# Recognition of a DUF3301 protein by an antibody Fv

Target, a DUF3301 domain-containing protein from Pseudomonadota: MGSGGWELFGLVVLAGGAWLWLDSLKARDAGIAAARAACQSEDLQLLDDTVAISSLRLARNDDGRLLLRRVYDFEYSDTGDNRRHGSVVMLGHRVVVLNLGLRLVPPQRALH

Starting antibody Fv: VH: QITLKESGPTLVKPTQTLTLTCTFSGFSLSSPGDIISWIRQPPGKALEWLASINSEDSKAYNPSLKSRLTVTKDTSKNQVVLTMTNMDPVDTATYYCARSDHLGFDYWGQGTLVTVSS VL: DIQMTQSPSSLSTSVGDRVTITCRASQDIYILLAWYQQKPGKAPKLLIYDASSLQSGVASRFSGSGSGTDFTFTISSLQPEDVATYFCQQYYSPLFTFGQGTKLEIK

Structure prediction before any mutation:
Amino acid sequence: MGSGGWELFGLVVLAGGAWLWLDSLKARDAGIAAARAACQSEDLQLLDDTVAISSLRLARNDDGRLLLRRVYDFEYSDTGDNRRHGSVVMLGHRVVVLNLGLRLVPPQRALH
Amino acid sequence: QITLKESGPTLVKPTQTLTLTCTFSGFSLSSPGDIISWIRQPPGKALEWLASINSEDSKAYNPSLKSRLTVTKDTSKNQVVLTMTNMDPVDTATYYCARSDHLGFDYWGQGTLVTVSS
Amino acid sequence: DIQMTQSPSSLSTSVGDRVTITCRASQDIYILLAWYQQKPGKAPKLLIYDASSLQSGVASRFSGSGSGTDFTFTISSLQPEDVATYFCQQYYSPLFTFGQGTKLEIK
Repeated sequence: MGSGGWELFGLVVLAGGAWLWLDSLKARDAGIAAARAACQSEDLQLLDDTVAISSLRLARNDDGRLLLRRVYDFEYSDTGDNRRHGSVVMLGHRVVVLNLGLRLVPPQRALH
Repeated sequence: QITLKESGPTLVKPTQTLTLTCTFSGFSLSSPGDIISWIRQPPGKALEWLASINSEDSKAYNPSLKSRLTVTKDTSKNQVVLTMTNMDPVDTATYYCARSDHLGFDYWGQGTLVTVSS
Repeated sequence: DIQMTQSPSSLSTSVGDRVTITCRASQDIYILLAWYQQKPGKAPKLLIYDASSLQSGVASRFSGSGSGTDFTFTISSLQPEDVATYFCQQYYSPLFTFGQGTKLEIK
């Protein structure tokens, strides 16, 4: 493998890394959208700049496919001047659990 | 290593108030998805969830028992306290505290048997 | 309230046999179901999460399947140390509920 082979291999690795990073951003964007919709339906204010990943695992969906299970923590306000923590569980790009404290929020309402 | 341990009285008379303390170590309640729950099991019967509390002091209670239950926490002591009023012999059970991190309950205390009798 | 119904309530079988336990939810819970093992006098131990995903440190002879309302737990080859009661539990709702349990014994 000559010098040009190493350069091409490096570009493929960088392109693959970029694709994986963009795919992870899609999951985050879907989770934020679901959290925002849930907060709006409960008359709460999502604090957008607080979203952070807290867990990453492998899990299977209902078809048996292996996907990344991601948990995103976020903050919201119920009075406009406080901060409360919520979380959203993503399996791939699908919202499976959304938690505003210990309050139940159906995933279907949070995602479309 | 993560551990939880229940403490409190093992014998309570009818109408008295039960107070149980869960002392945990090896983790802190740092994420709102991390919860400490109280779960009981009457001898030979199914598990019954009682109450949950998270890092932000959000609380949930079993609706059938809500009027009798209070859960509080003391983060400086790594403790969660369950109070259950008006105990009755049917409340005789092993009481567990357990931790969940979005995956059901992955860590449990050893449990404490509470007997309610005259 | 989401009710979880297990069957059978008890089971007696031989070492090396395949064991199958079922759990039915009163409503669609997607895959948000866990399986626990509880030995006499001990606390439950988490075996399976999200219906089919194996918890770390759990033997590969344990498996789970299903989604929606019908779920199955399997031990591929029963070992003597697997004598216990097994429970399902839903966490689709923060009002957590458990199946009544299946007591597994060896003949």

The site spans the target's strands and adjoining loops. It offers basic side chains (R57, R69, R84), a polar patch (S54, D73, H85) and hydrophobic surfaces (V71, L91, V96, V97, L102, L104). Numbering runs sequentially along each chain, without an antibody numbering scheme.

All structures and binding changes here are computational predictions, not measurements. Each trial is compared with the best design so far, called the reference.

## CDR-H2 and the light-chain face

In trial 1, after heavy-chain S52→Y and light-chain S52→E, predicted affinity is far lower. The serines only graze target L102 and R60, respectively. Larger residues may fit poorly at these margins, but the variant has no reliable pose to confirm this.

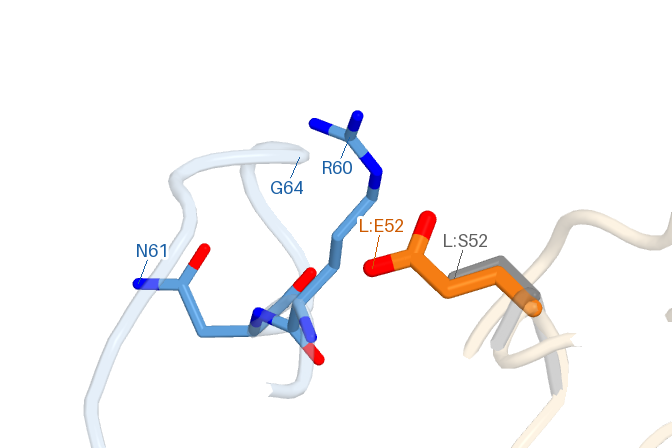
Light-chain S52→E overlaid on the reference pose near target R60 and N61, with the old side chain gray, the new one orange and target residues blue. Dashes in these pictures mark polar contacts in a single prediction; the text counts only contacts that most of the models share.

Trial 2, heavy-chain E56→I with light-chain Y91→R, is predicted to be affinity-reducing. The glutamate hydrogen-bonds to target H85 and rests against it, while the tyrosine has no stable partner. An added arginine may be unwelcome at this basic site, though the variant's placement is uncertain.

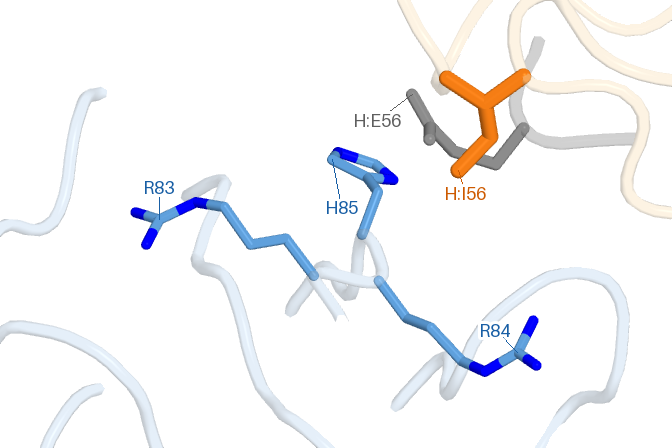
Heavy-chain E56→I beside target R83, R84 and H85.

In trial 3, computed affinity following heavy-chain E56→L and K59→N turns out about unchanged. Leucine keeps the packing against target H85 without the hydrogen bond, and heavy-chain position 59 still only brushes target L102. Heavy-chain S31 and P32 lose contacts with target D73 and G86, respectively. The glutamate's bond appears dispensable, but the starting design remains the reference.

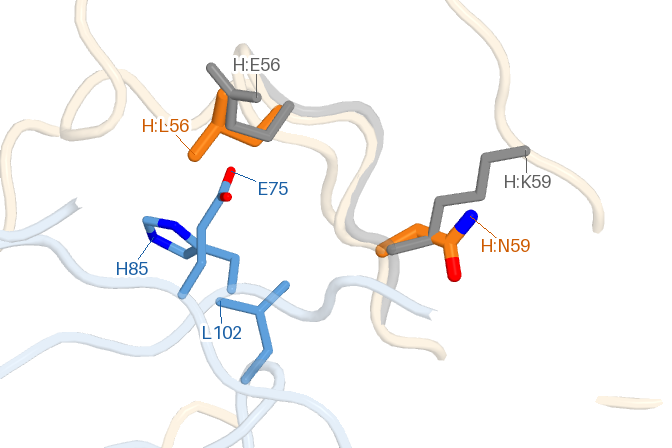
Heavy-chain E56→L and K59→N near target H85 and L102, with the old binder overlaid on the new pose.

After light-chain Y30→T and L32→F in trial 4, modelled affinity is much lower. In CDR-L1, the tyrosine lies against target D62, R94 and V96, and the leucine against V96 and V97. Threonine may cover too little surface, or phenylalanine may crowd the valines. No dependable pose separates these possibilities.

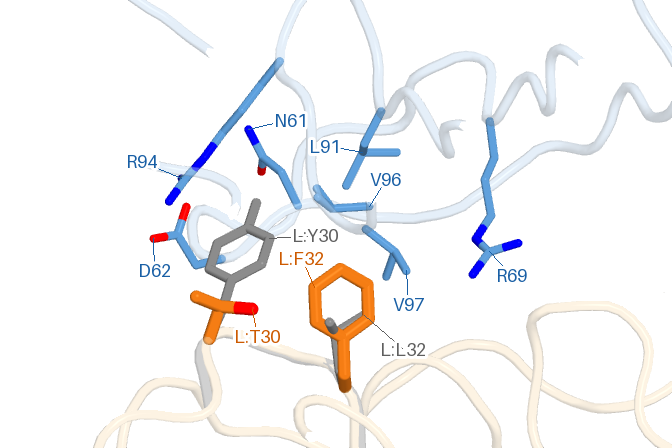
Light-chain Y30→T and L32→F overlaid on the reference pose near target D62, R94, V96 and V97.

Trial 5, heavy-chain E56→D with light-chain S53→N, is predicted to be affinity-enhancing. The shorter acid packs against target R84 as well as H85 and hydrogen-bonds to the H85 backbone. The asparagine keeps serine's bond to the target R60 backbone and adds packing against A59. Light-chain Y92 gains target L104, while light-chain Y49 loses its bond to the target L58 backbone. Broader packing may explain the gain, and this variant becomes the reference.

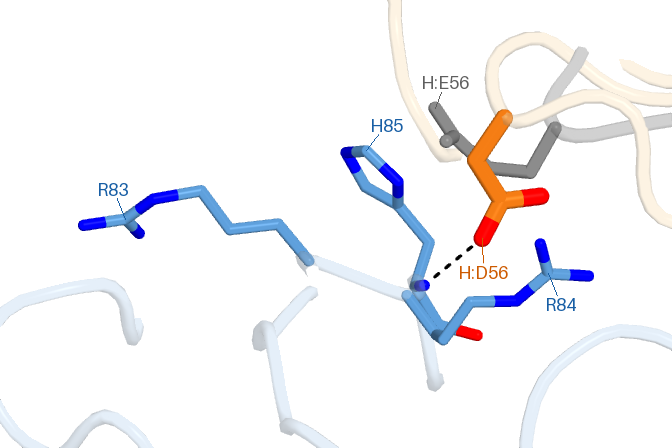
Heavy-chain E56→D beside target R83, R84 and H85.

## Aliphatic contacts and the light-chain framework

In trial 6, expected affinity following heavy-chain I35→A and light-chain L32→F turns out far lower. The isoleucine contacts target L102 and the leucine target V97; the variant cannot be placed with confidence. Alanine would offer less hydrophobic surface, and this phenylalanine has now appeared in two large losses, though never alone.

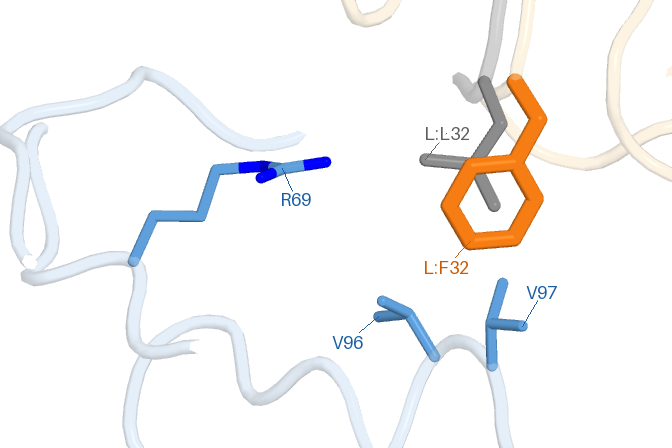
Light-chain L32→F overlaid on the reference pose near target R69, V96 and V97.

After heavy-chain L103→I and light-chain I31→F in trial 7, predicted affinity falls sharply. The CDR-H3 leucine lies against target R57 and R69, and light-chain I31 against target N61 and D62. Both replacements stay hydrophobic, so altered branching or ring bulk may be responsible, but the new contacts are unresolved.

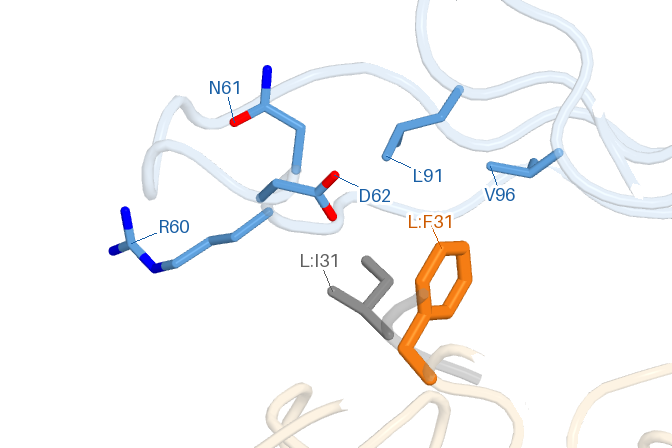
Light-chain I31→F near target N61, D62 and L91.

Trial 8, light-chain Y49→H with S52→T, is modelled as affinity-reducing. The framework tyrosine skims target R57 and L58, whereas histidine holds no lasting contact. Threonine, like serine, hardly reaches target R60. Light-chain Y92 also loses target P107, so the cost may be partly indirect.

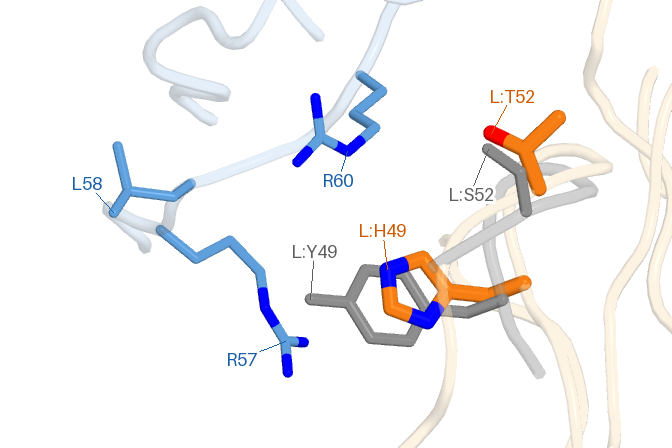
Light-chain Y49→H and S52→T near target R57, L58 and R60.

## CDR-H2 between target R84 and L102

In trial 9, computed affinity following heavy-chain S58→N and light-chain Y91→D turns out essentially unchanged. Asparagine retains the packing against target G101 and L102 and adds a hydrogen bond to R84. Aspartate gives up tyrosine's faint contact with target R69. Heavy-chain L103 loses target R69 and light-chain Y92 loses target L104, perhaps offsetting the new bond. Neither change is kept.

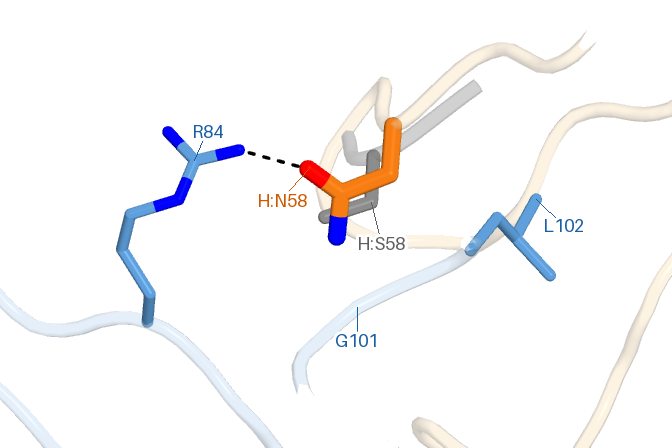
Heavy-chain S58→N near target R84, G101 and L102.

After heavy-chain D56→S and S58→D in trial 10, predicted affinity is far higher. The new serine hydrogen-bonds to target H85 and packs against it, without the former contact with R84. The new aspartate still rests on target G101 and L102. These contacts do not explain so large a gain, although moving the negative charge along CDR-H2 may better complement nearby target R84. The pair enters the reference.

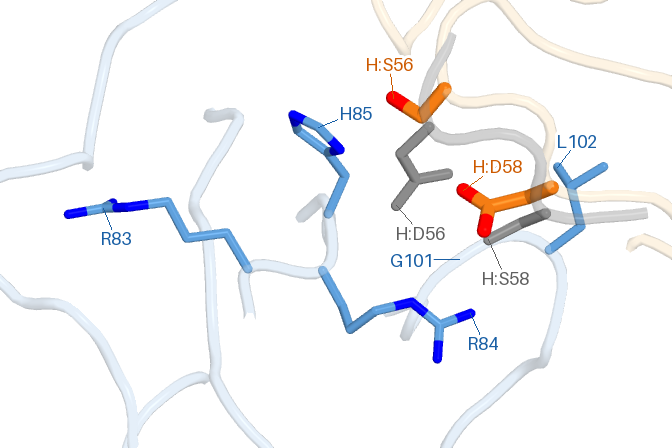
Heavy-chain D56→S and S58→D near target R84, H85, G101 and L102.

## The strand face around target D73 and R69

Trial 11, heavy-chain G33→R with light-chain Y91→F, is predicted to be strongly affinity-reducing. Glycine scarcely meets target D73, while arginine bonds to the target S54 backbone. Phenylalanine loses tyrosine's marginal contact with target R69. Heavy-chain N54 and S56 gain contacts with target L102 and R84, respectively, so the contacts leave the loss unexplained.

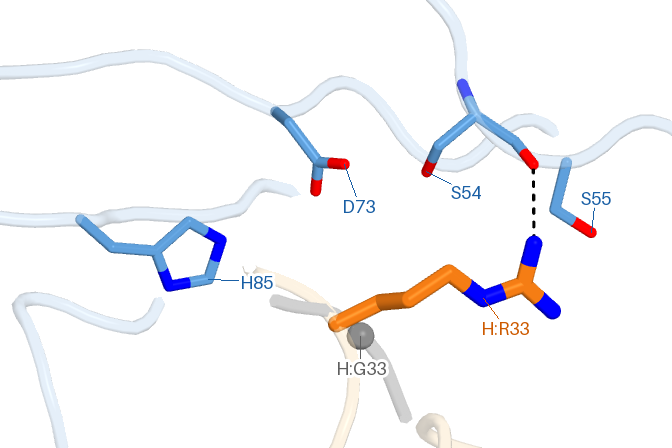
Heavy-chain G33→R near target S54, D73 and H85.

In trial 12, modelled affinity following heavy-chain G33→R and D58→N turns out much lower. The glycine sits near target D73 and the aspartate against target G101 and L102; no trustworthy pose emerges for their replacements. Both changes make the binder more positive, which may suit an arginine-rich site poorly.

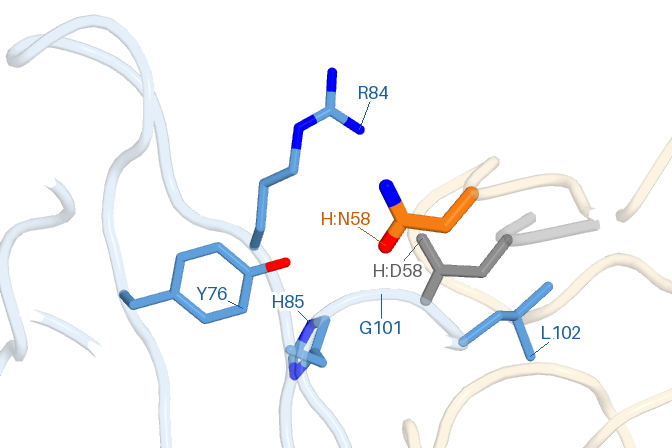
Heavy-chain D58→N near target R84, G101 and L102.

After light-chain Y30→E and D50→E in trial 13, expected affinity is far lower. Tyrosine's packing against target D62, R94 and V96 gives way to glancing contacts with V96 and P107. Light-chain E50 preserves the salt bridge to target R69 and packs against it. CDR-H2 gains some contacts, but heavy-chain D58 loses target G101, and heavy-chain L103 loses target R57 and R69. The salt bridge apparently cannot make up for lost packing.

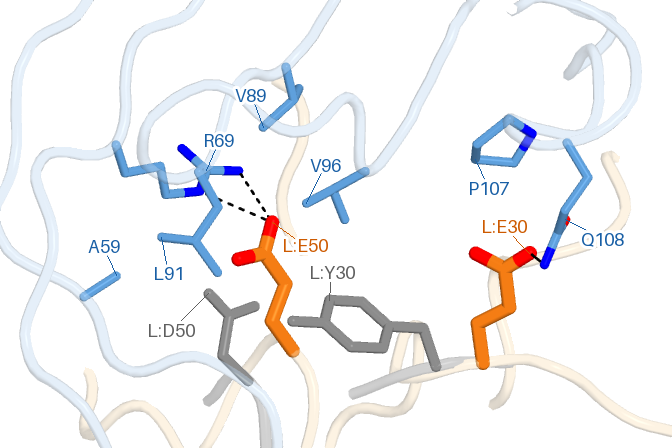
Light-chain Y30→E and D50→E near target R69, V96 and P107.

Trial 14, heavy-chain H102→A with light-chain Y92→V, is computed to be strongly affinity-reducing. Alanine keeps the backbone hydrogen bond to target R69 but loses histidine's packing against V71 and V89. Valine reaches target P107 but, unlike tyrosine, misses L104. Several other light-chain contacts also disappear. Either ring, or both, may supply surface that a small side chain cannot.

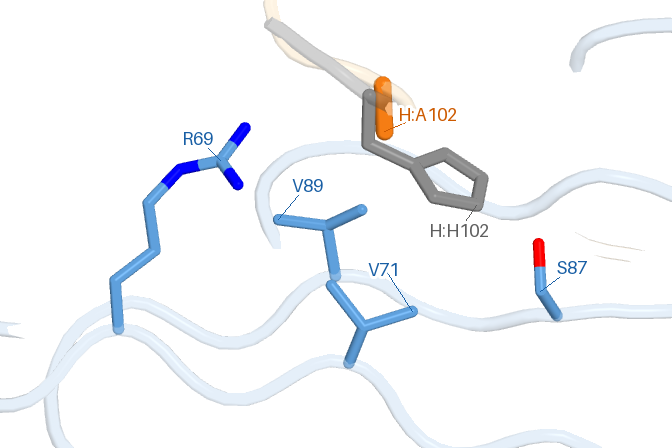
Heavy-chain H102→A near target R69, V71 and V89.

In trial 15, predicted affinity following heavy-chain G33→D and light-chain I31→M turns out higher. Aspartate adds a hydrogen bond to target S54, despite lying near the like charge of D73, which glycine only grazes. Methionine exchanges isoleucine's contacts with target N61 and D62 for A59, R69 and L91, plausibly a better setting for a flexible hydrophobic chain.

Light-chain Y49, N53 and S67 gain hydrogen bonds to target R57, the L58 backbone and D62, respectively. Heavy-chain H102 and L103 and light-chain Y30 lose their respective packing against target V89, R69 and D62. Both changes enter the reference, with their separate contributions unknown.

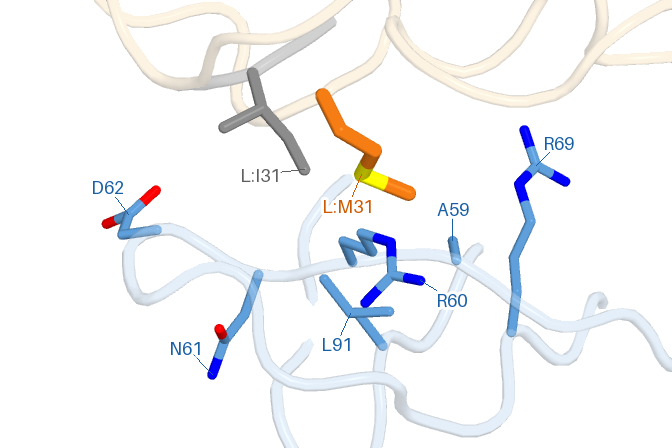
Light-chain I31→M among target A59, N61, D62, R69 and L91.

## The target loop from G101 to L104

After heavy-chain P32→H and light-chain P94→F in trial 16, modelled affinity is much lower. Histidine loses proline's contact with target H85. Phenylalanine meets target N99 and L102, where proline spans L102, R103 and L104. Prolines also restrict the backbone, so either loop may lose a useful shape.

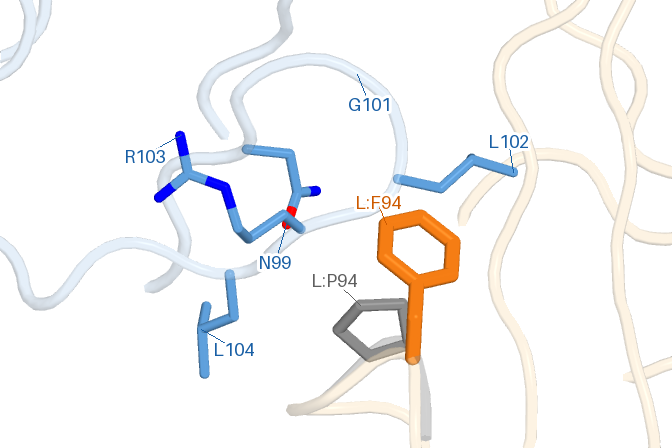
Light-chain P94→F near target N99, L102, R103 and L104.

Trial 17, light-chain S52→A with Y92→F, is predicted to be strongly affinity-reducing. Alanine loses a faint contact with target R60, while phenylalanine keeps tyrosine's packing against target V97 and L104 and adds V96. Each change removes a hydroxyl group, but the contacts do not account for the loss.

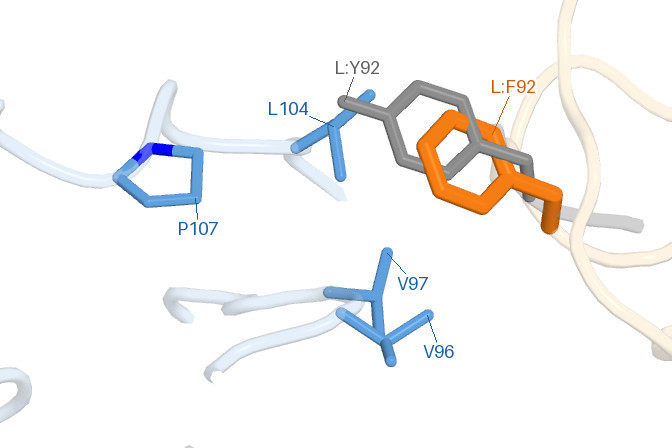
Light-chain Y92→F near target V96, V97 and L104.

In trial 18, computed affinity following heavy-chain A60→Y and light-chain Y91→I turns out far lower. Alanine sits directly against target L102, and the original tyrosine just reaches target R69. A ring in place of alanine's methyl group may crowd the target loop, although the variant's pose is too uncertain to tell.

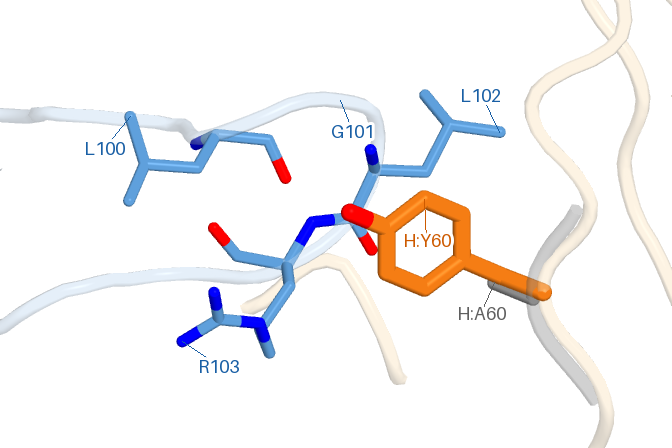
Heavy-chain A60→Y overlaid on the reference pose near target G101, L102 and R103.

## The whole interface

The best design is the trial 15 variant, predicted to bind far better than the start and modelled with a confident interface. It carries heavy-chain G33→D, E56→S and S58→D, with light-chain I31→M and S53→N.

Its sequence: VH: QITLKESGPTLVKPTQTLTLTCTFSGFSLSSPDDIISWIRQPPGKALEWLASINSSDDKAYNPSLKSRLTVTKDTSKNQVVLTMTNMDPVDTATYYCARSDHLGFDYWGQGTLVTVSS VL: DIQMTQSPSSLSTSVGDRVTITCRASQDIYMLLAWYQQKPGKAPKLLIYDASNLQSGVASRFSGSGSGTDFTFTISSLQPEDVATYFCQQYYSPLFTFGQGTKLEIK

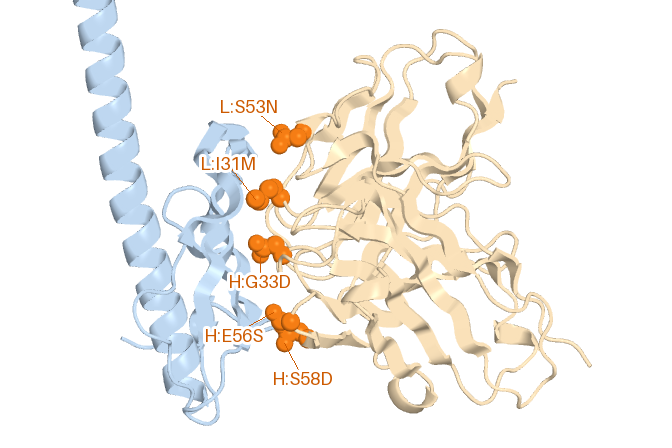
The final complex, with the target pale blue, the binder pale orange and side chains that differ from the start as orange spheres.

Across the strands, the predictions favor broad packing supported by polar bonds. Heavy-chain H102 and L103 cover target V71 and R57, while light-chain D50 pairs with target R69. The light chain supplies tyrosines at 30 and 92 for target V96, V97 and L104, flexible M31 for target A59 and L91, and hydrogen-bonding Y49 and N53 near target R57 and L58. Compact nonpolar residues, heavy-chain I35 and A60 and light-chain P94, meet target L102.

On the heavy chain, the predictions also favor short acids at 33 and 58, serine at 56, and proline at 32 against target H85. They disfavor variants that add arginine, shrink the contacting rings, replace light-chain S52, or put aromatic rings in place of aliphatic contacts and prolines. Because every change comes paired with another, these preferences apply most securely to the combinations tried.